Designing a minibinder for a Streptomyces toxin domain

The binder covers a patch of strands and adjoining loops on its target, a polymorphic toxin type 30 domain-containing protein from Streptomyces. It is a helical minibinder of 94 residues, and its third helix makes most of the contact.

Target sequence: MTNPHAWADPLGLAPCPSRVEGGGWDVRGRNPLDIVPGDAEMRTLKPDPNGGAQKGVEYKWQDSETGNTVRLRVHDKDGTAPPGSNAANGGIYRLSIGGRYQDEAGNLYHRQVHNPNSPNYNDNAAHATHIPWPTQFPLPY

Starting binder: MSKMELISKVRVSPPYIKMMRFMRENAEYFKSEEDYEAAGDEFRSKLREIFEEKERKGLSDEEFNRRLEETSREFKKELEEELERNRRARERQQ

In silico complex, binder last:
């Protein structure tokens, strides 16, 4: 048995971020780390040798409600990202559930929305799923 | 049966093993390691749903196998098209 929210609200009165229809989390206004269970696997992301992101971490676990793999990946500014993108302007995170990426409100999008070679390419969805790290919360890297 | 036990069964199933072999043999045509990982996460999710439905609703072996085959065939077709588009795009940039 995993302990999905061992570090959540110490008073036990405030709920974890809400799950929305479709299975994502509404993390608007919240620390994205609030959804990470205490037994999540963590790894340090390698610096990109081509000048992209140099610092980052990934948390990986199985969603207690569905069993799907969840990945929260957080990294610093990516110098190779398209100009004007969130990743080009600062640190971002991406949150995926069963291979689909979510926006900050918990809406899920196809894994290929960022790939210009894909029929699923959607510039607005790619932008919405590369979410700026909220500056009021400490960076996990 | 627990969610962890269902995932374990998916990971040893023939359609999963066959798909992961295909993906490994074609890993260079994924746009990134992240895309490769996301594709694997997606396929496991699709198979897990079928395994869960069989256990919860008692699907016949015939219907279970039919859904596994159909899902695997559709996923592979979409993946082949994705990888071919990536390959062609890479050739244009050389």
């Amino acid at each position: 048995m995993t302990n999905p929210h061992a570090w959540a609200d110490p008073l036990g009165l405030a709920p974890c971020p809400s799950r929305v229809e479709g299975g994502g989390w509404d993390v608007r206004g919240r620390n994205p780390l609030d959804i990470v269970p205490g037994d999540a696997e963590m790894r340090t992301l390698k610096p990109d040798p081509n000048g992209g992101a140099q610092k980052g971490v990934e948390y990986k676990w199985q969603d207690s409600e569905t069993g799907n793999t969840v990945r929260l990946r957080v990294h610093d500014k990516d110098g190779t990202a398209p100009p004007g993108s969130n990743a080009a302007n600062g640190g971002i995170y991406r949150l995926s559930i069963g291979g689909r990426y979510q926006d900050e409100a918990g809406n899920l999008y196809h894994r290929q929305v960022h790939n210009p070679n894909s029929p699923n390419y959607n510039d607005n969805a790619a932008h919405a799923t590369h979410i700026p790290w909220p500056t009021q919360f400490p960076l996990p890297y | 049966m627990s969610k962890m036990e269902l995932i374990s069964k998916v990971r040893v199933s023939p359609p999963y093993i066959k798909m992961m072999r295909f993906m490994r043999e074609n890993a260079e045509y994924f746009k990134s390691e992240e895309d490769y990982e996301a594709a694997g996460d997606e396929f496991r999710s699709k198979l897990r749903e079928i395994f869960e439905e069989k256990e919860r609703k008692g699907l016949s072996d015939e219907e279970f196998n039919r859904r596994l085959e159909e899902t695997s065939r559709e996923f592979k077709k979409e993946l082949e098209e994705e990888l071919e588009r990536n390959r062609r795009a890479r050739e244009r940039q050389q």

All structures and binding outcomes here come from computer predictions rather than measurements. Each variant is built on the running best, initially the starting binder, and compared with it.

1. Arg44Glu changes a residue on the binder's third helix that sits near the like-charged target Arg71. Is this variant predicted to retain less affinity than the running best? No, it is predicted to hold more, and it becomes the running best. Glu44 hydrogen-bonds to target Thr69, as binder Arg11 now does too. Relief of the repulsion with Arg71 probably explains the gain.

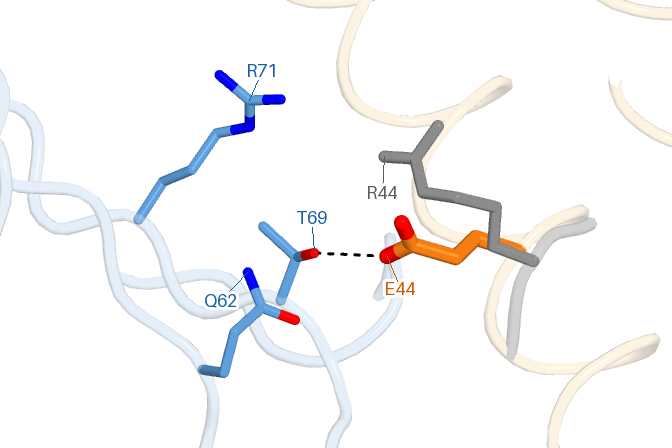
Arg44Glu near target Gln62, Thr69 and Arg71, with the old side chain in gray, the new one in orange and target residues in blue. Throughout, dashed lines are the polar contacts of just the one model drawn; some don't hold up in repeat predictions, and the text doesn't count them.

2. Ala38Phe replaces a third-helix methyl group that rests against target Gly99, Tyr101 and Arg111. Does it strengthen predicted binding? No, modelled binding gets much weaker, and alanine stays. The ring lies against target Arg71, Ser96, Tyr101 and Arg111, while binder Glu42 loses its packing against Arg111. A broad, rigid ring probably crowds this spot.

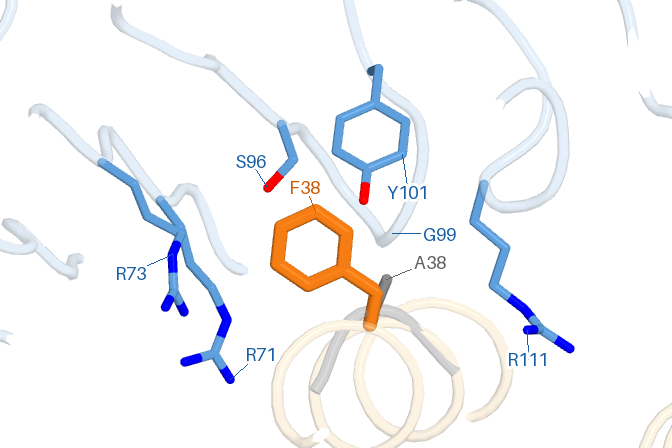
Ala38Phe with target Arg71, Arg73, Ser96, Gly99, Tyr101 and Arg111.

3. Ile7Lys alters a first-helix residue that only grazes target Gln62 and Gly67. Is predicted binding preserved? No, it's sharply reduced in the model, and the mutation is dropped. No reliable bound arrangement emerges, so contacts cannot explain the loss. Lysine may disturb the binder's own hydrophobic packing or bring an unwelcome positive charge.

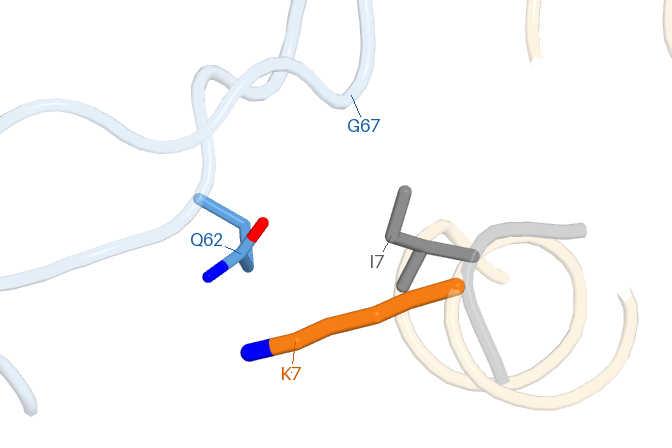
Ile7Lys with target Gln62 and Gly67.

4. Ile7Leu changes the same residue at the fringe of target Gln62 and Gly67. Is the variant expected to retain less affinity than the running best? No, its predicted affinity is about the same, and Ile7 is kept. Leucine settles against Gln62, and binder Lys3 gains contact with Gly67. Similar size and hydrophobicity probably make the two interchangeable.

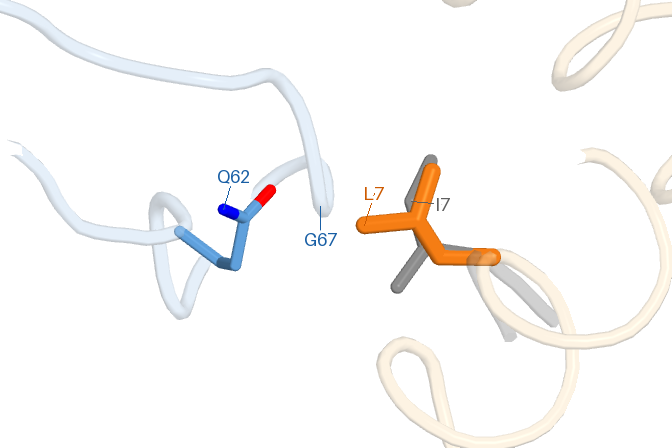
Ile7Leu with target Gln62 and Gly67.

5. Asp35Thr replaces a third-helix carboxylate that hydrogen-bonds to Gln112 and His114 in a target loop. Does it strengthen modelled binding? No, predicted binding gets far weaker, so Asp35 remains. Threonine merely brushes target Arg111, Gln112 and His114. Its short, neutral side chain apparently cannot reproduce the carboxylate's hydrogen bonds.

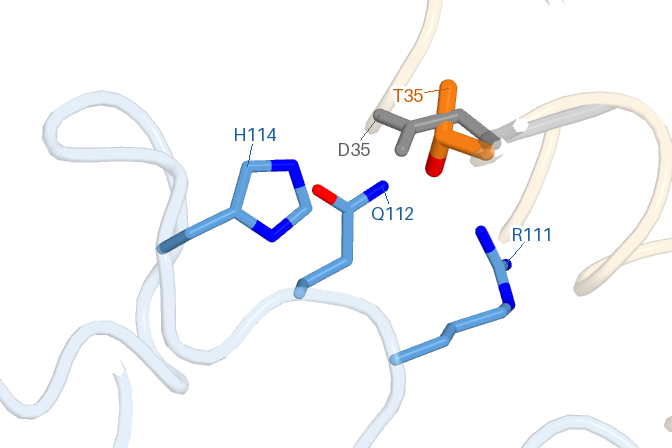
Asp35Thr with target Arg111, Gln112 and His114.

6. Arg24Asp reverses a charge on the second helix, at a position with no consistent target contact. Is predicted binding preserved? It is preserved and improved in the model, and Arg44Glu/Arg24Asp becomes the running best. Aspartate makes no consistent contact either, so the contacts leave the gain unexplained. A more negative binder may suit this arginine-rich surface, or the change may act through the binder's own fold.

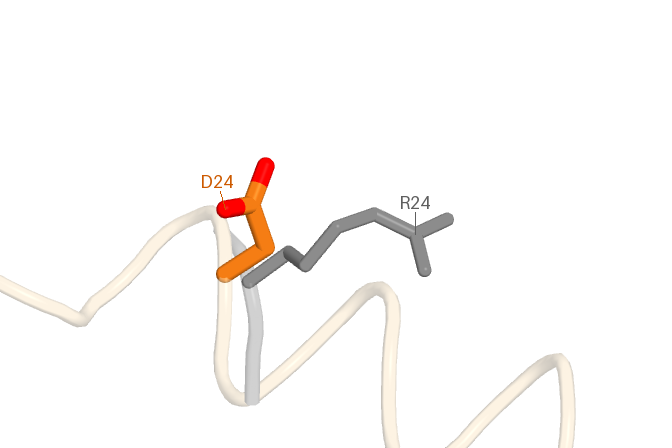
Arg24Asp, with no target residue close enough to be drawn.

7. Asp41Glu lengthens a third-helix residue that lies against target Thr69 and Gly98 and forms a salt bridge with Arg71. Is the variant predicted to retain less affinity than the running best? Yes, its computed affinity is lower, and Asp41 stays. Glutamate keeps the salt bridge but packs against Thr69 and Arg71, leaving Gly98. Since the charge is unchanged, the extra methylene probably spoils a close fit.

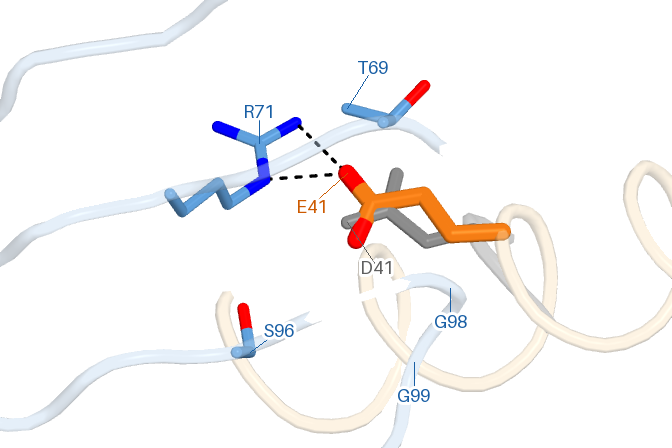
Asp41Glu with target Thr69, Arg71, Ser96, Gly98 and Gly99.

8. Ala38Glu puts an acid where alanine now rests against target Tyr101 and Arg111. Does it strengthen predicted binding? No, modelled binding stays about the same, and the mutation is not kept. Glutamate retains those contacts and adds a salt bridge to target Arg73 and a hydrogen bond to Ser96, while binder Ser45 gains contact with target Gly98. A flexible acid seems to fit where phenylalanine does not, though the cost of shedding its water may cancel the new bonds.

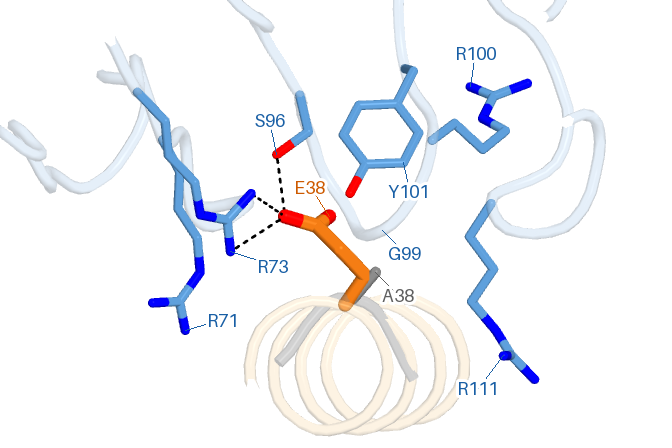
Ala38Glu with target Arg71, Arg73, Ser96, Gly99, Arg100, Tyr101 and Arg111.

9. Arg48Gln shortens a third-helix residue that lies along target Thr66 and Gly67 and hydrogen-bonds to Asn68 and the Thr66 backbone. Is predicted binding preserved? Yes, it is essentially preserved in the model, and the running best is unchanged. Glutamine only skims Thr66 and Gly67, which suggests that the arginine's bonds bring little net benefit.

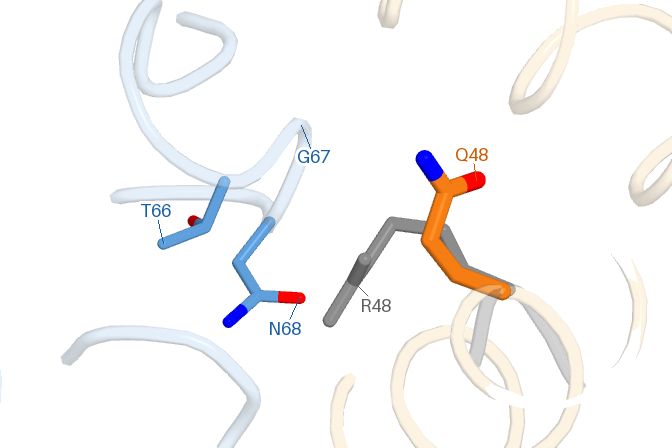
Arg48Gln with target Thr66, Gly67 and Asn68.

10. Glu44Asp shortens the acid that hydrogen-bonds to target Thr69. Is the variant expected to retain less affinity than the running best? No, predicted affinity is about level, and Glu44 stays. Aspartate hardly reaches Thr69; binder Ile7 gains packing against target Gln62, and binder Arg48 loses its packing against Thr66. The charge at position 44 therefore seems to matter more than the hydrogen bond.

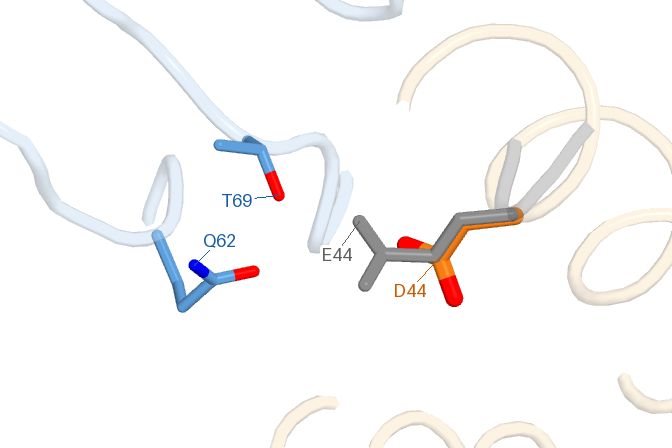
Glu44Asp with target Gln62 and Thr69.

11. Glu82Gly removes a fourth-helix side chain that forms a salt bridge with target Arg111 and both hydrogen-bonds to and packs against Gln112. Does it strengthen modelled binding? No, predicted binding gets weaker, so Glu82 is retained. Glycine makes no lasting contact, and binder Asp35 also loses its hydrogen bond to Gln112. Glu82 probably helps hold this loop, although glycine may loosen the binder's helix as well.

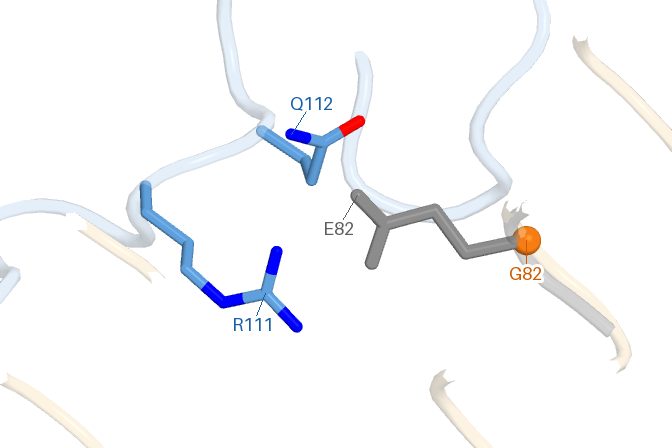
Glu82Gly with target Arg111 and Gln112.

12. Asp35Glu extends the acid that hydrogen-bonds to target Gln112 and His114. Is predicted binding preserved? Yes, modelled binding is essentially unchanged, and Asp35 is kept. Glutamate maintains the bonds and also rests against His114. Taken with the threonine variant, this suggests that the loop needs a carboxylate but allows some latitude in length.

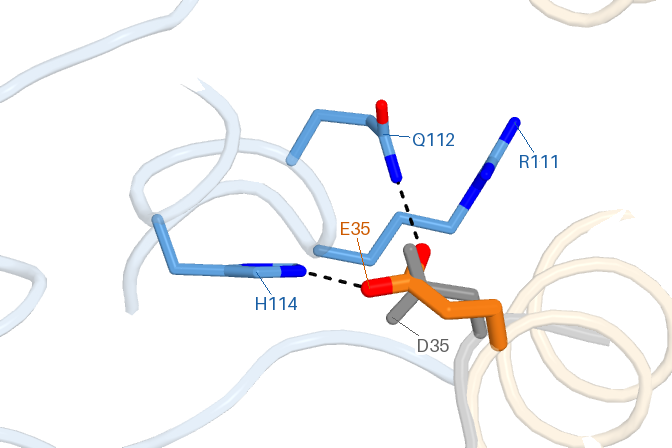
Asp35Glu with target Arg111, Gln112 and His114.

13. Glu34Thr replaces a third-helix acid that, in the running best, leans on target Arg73. Is the variant predicted to retain less affinity? No, its computed affinity is much the same, and the mutation is set aside. Threonine has only glancing contact with target Arg73, Arg94 and Tyr101. Despite the nearby arginines, this acid appears dispensable.

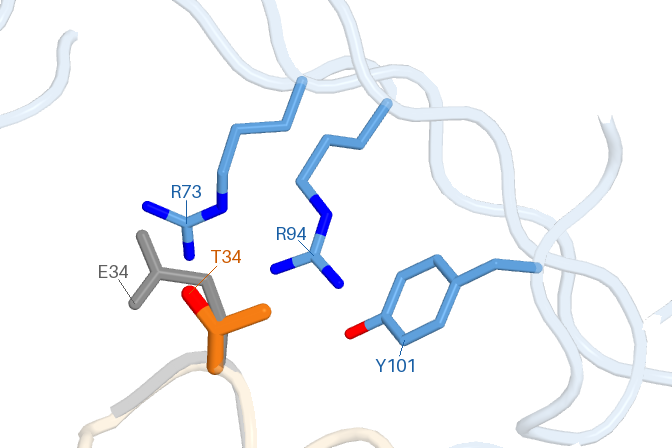
Glu34Thr with target Arg73, Arg94 and Tyr101.

14. Leu79Ile changes a fourth-helix residue that just brushes target Arg111. Does it strengthen predicted binding? No, modelled binding stays about the same, and Leu79 remains. Isoleucine meets Arg111 just as lightly, so the shift in branching probably makes little difference to the interface.

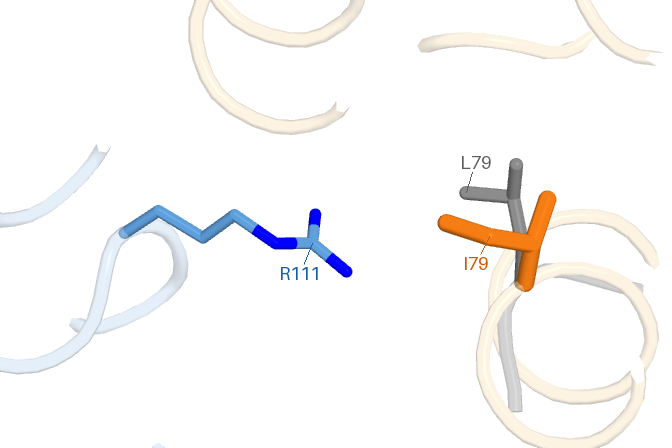
Leu79Ile with target Arg111.

15. Lys31His alters a binder loop residue that rests on target Asn115. Is predicted binding preserved? Yes, it is essentially preserved in the model, and Lys31 is kept. Histidine holds that contact and adds a hydrogen bond to Asn115, while binder Arg85 loses its packing against target Asn117. The gain and loss may offset each other, or both may be minor.

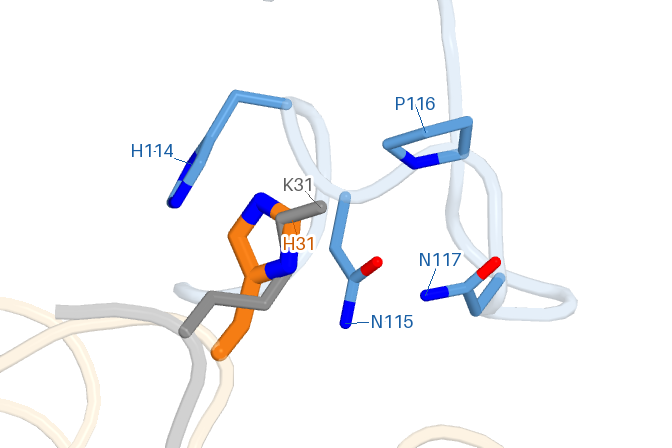
Lys31His with target His114, Asn115, Pro116 and Asn117.

16. Arg48Glu reverses the charge of the residue that lies along target Thr66 and Gly67 and bonds to Thr66 and Asn68. Is the variant expected to retain less affinity than the running best? No, predicted affinity is about equal, and Arg48 stays. Glutamate makes only faint contact with these residues, and binder Ile7 gains packing against target Gln62. With arginine, glutamine and glutamate faring alike, added negative charge evidently does not help everywhere.

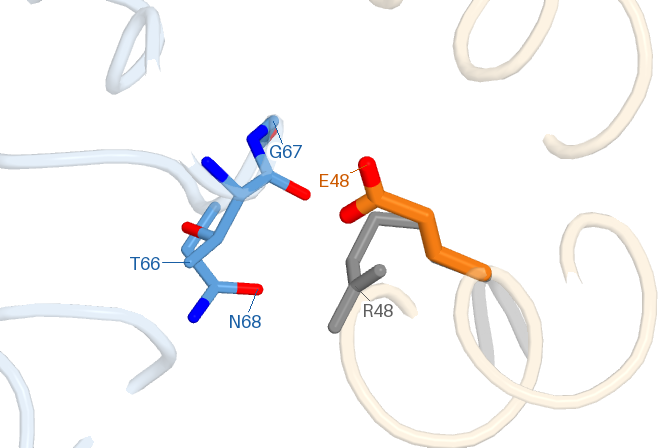
Arg48Glu with target Thr66, Gly67 and Asn68.

17. Glu37Arg reverses a third-helix charge that forms salt bridges with target Arg43, Arg71 and Arg73, packs against Arg71 and sits near the like-charged target Glu58. Does it strengthen modelled binding? No, predicted binding gets far weaker, and Glu37 is retained. The model finds no dependable placement for the binder. Repulsion from the arginine cluster probably overwhelms any attraction to Glu58.

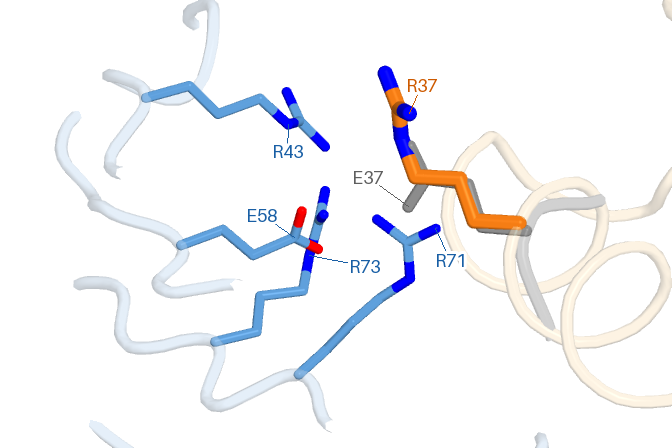
Glu37Arg with target Arg43, Glu58, Arg71 and Arg73.

18. Glu33Ile replaces a third-helix acid that forms a salt bridge with target Arg43. Is predicted binding preserved? Yes, computed binding is essentially unchanged, and Glu33 stays. Isoleucine has no regular contact with the target. The lost salt bridge is probably exposed to water and worth little.

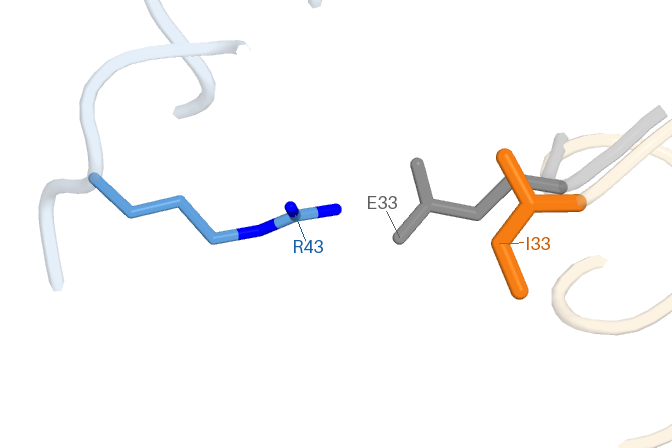
Glu33Ile with target Arg43.

19. Glu34Tyr puts an aromatic ring in place of the acid that leans on target Arg73. Is the variant predicted to retain less affinity than the running best? No, its modelled affinity is about the same, and the mutation is not adopted. Tyrosine also lies against Arg73. Together with threonine, it suggests that this position is undemanding about both size and charge.

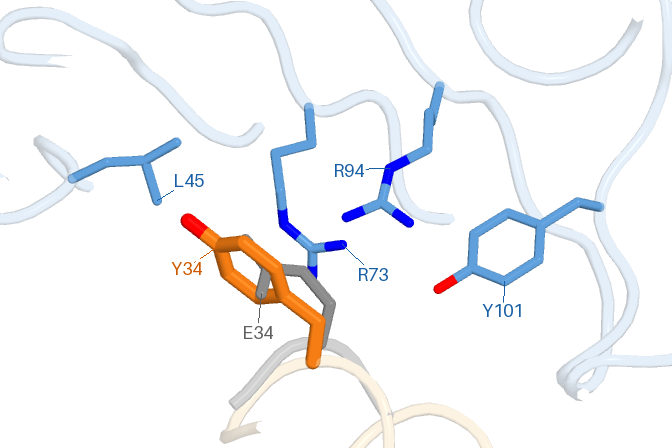
Glu34Tyr with target Leu45, Arg73, Arg94 and Tyr101.

The best design overall is Arg44Glu/Arg24Asp. It is predicted to bind far better than the starting binder, and its interface is modelled with confidence.

Final binder: MSKMELISKVRVSPPYIKMMRFMDENAEYFKSEEDYEAAGDEFESKLREIFEEKERKGLSDEEFNRRLEETSREFKKELEEELERNRRARERQQ

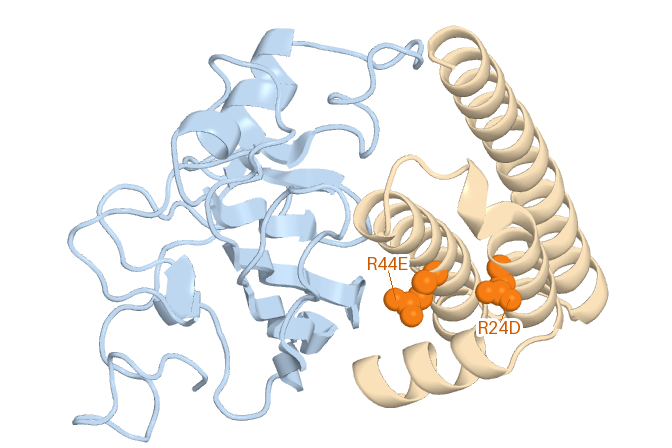
The whole final complex, with the target in pale blue, the binder in pale orange and the side chains that differ from the start as orange spheres.

The predictions favor a binder that meets this target's arginines with well-placed acids. Binder Glu37 faces the cluster of target Arg43, Arg71 and Arg73, and binder Asp41 pairs with Arg71, where the shorter acid is preferred. The target loop bearing Arg111, Gln112 and His114 is best served by aspartate or glutamate at binder position 35, supported by Glu82. Either acid suits position 44, and aspartate is favored over arginine at position 24, away from the interface.

Among the other binder positions, 38 accepts alanine or glutamate, and 7 accepts isoleucine or leucine. Positions 31, 33, 34, 48 and 79 tolerate the mutations tried without a predicted gain, and extra contacts alone do not ensure one. The models argue against positive charge at positions 7, 37 and 44, a bulky ring at 38, a longer side chain at 41, and loss of the carboxylate at 35 or 82.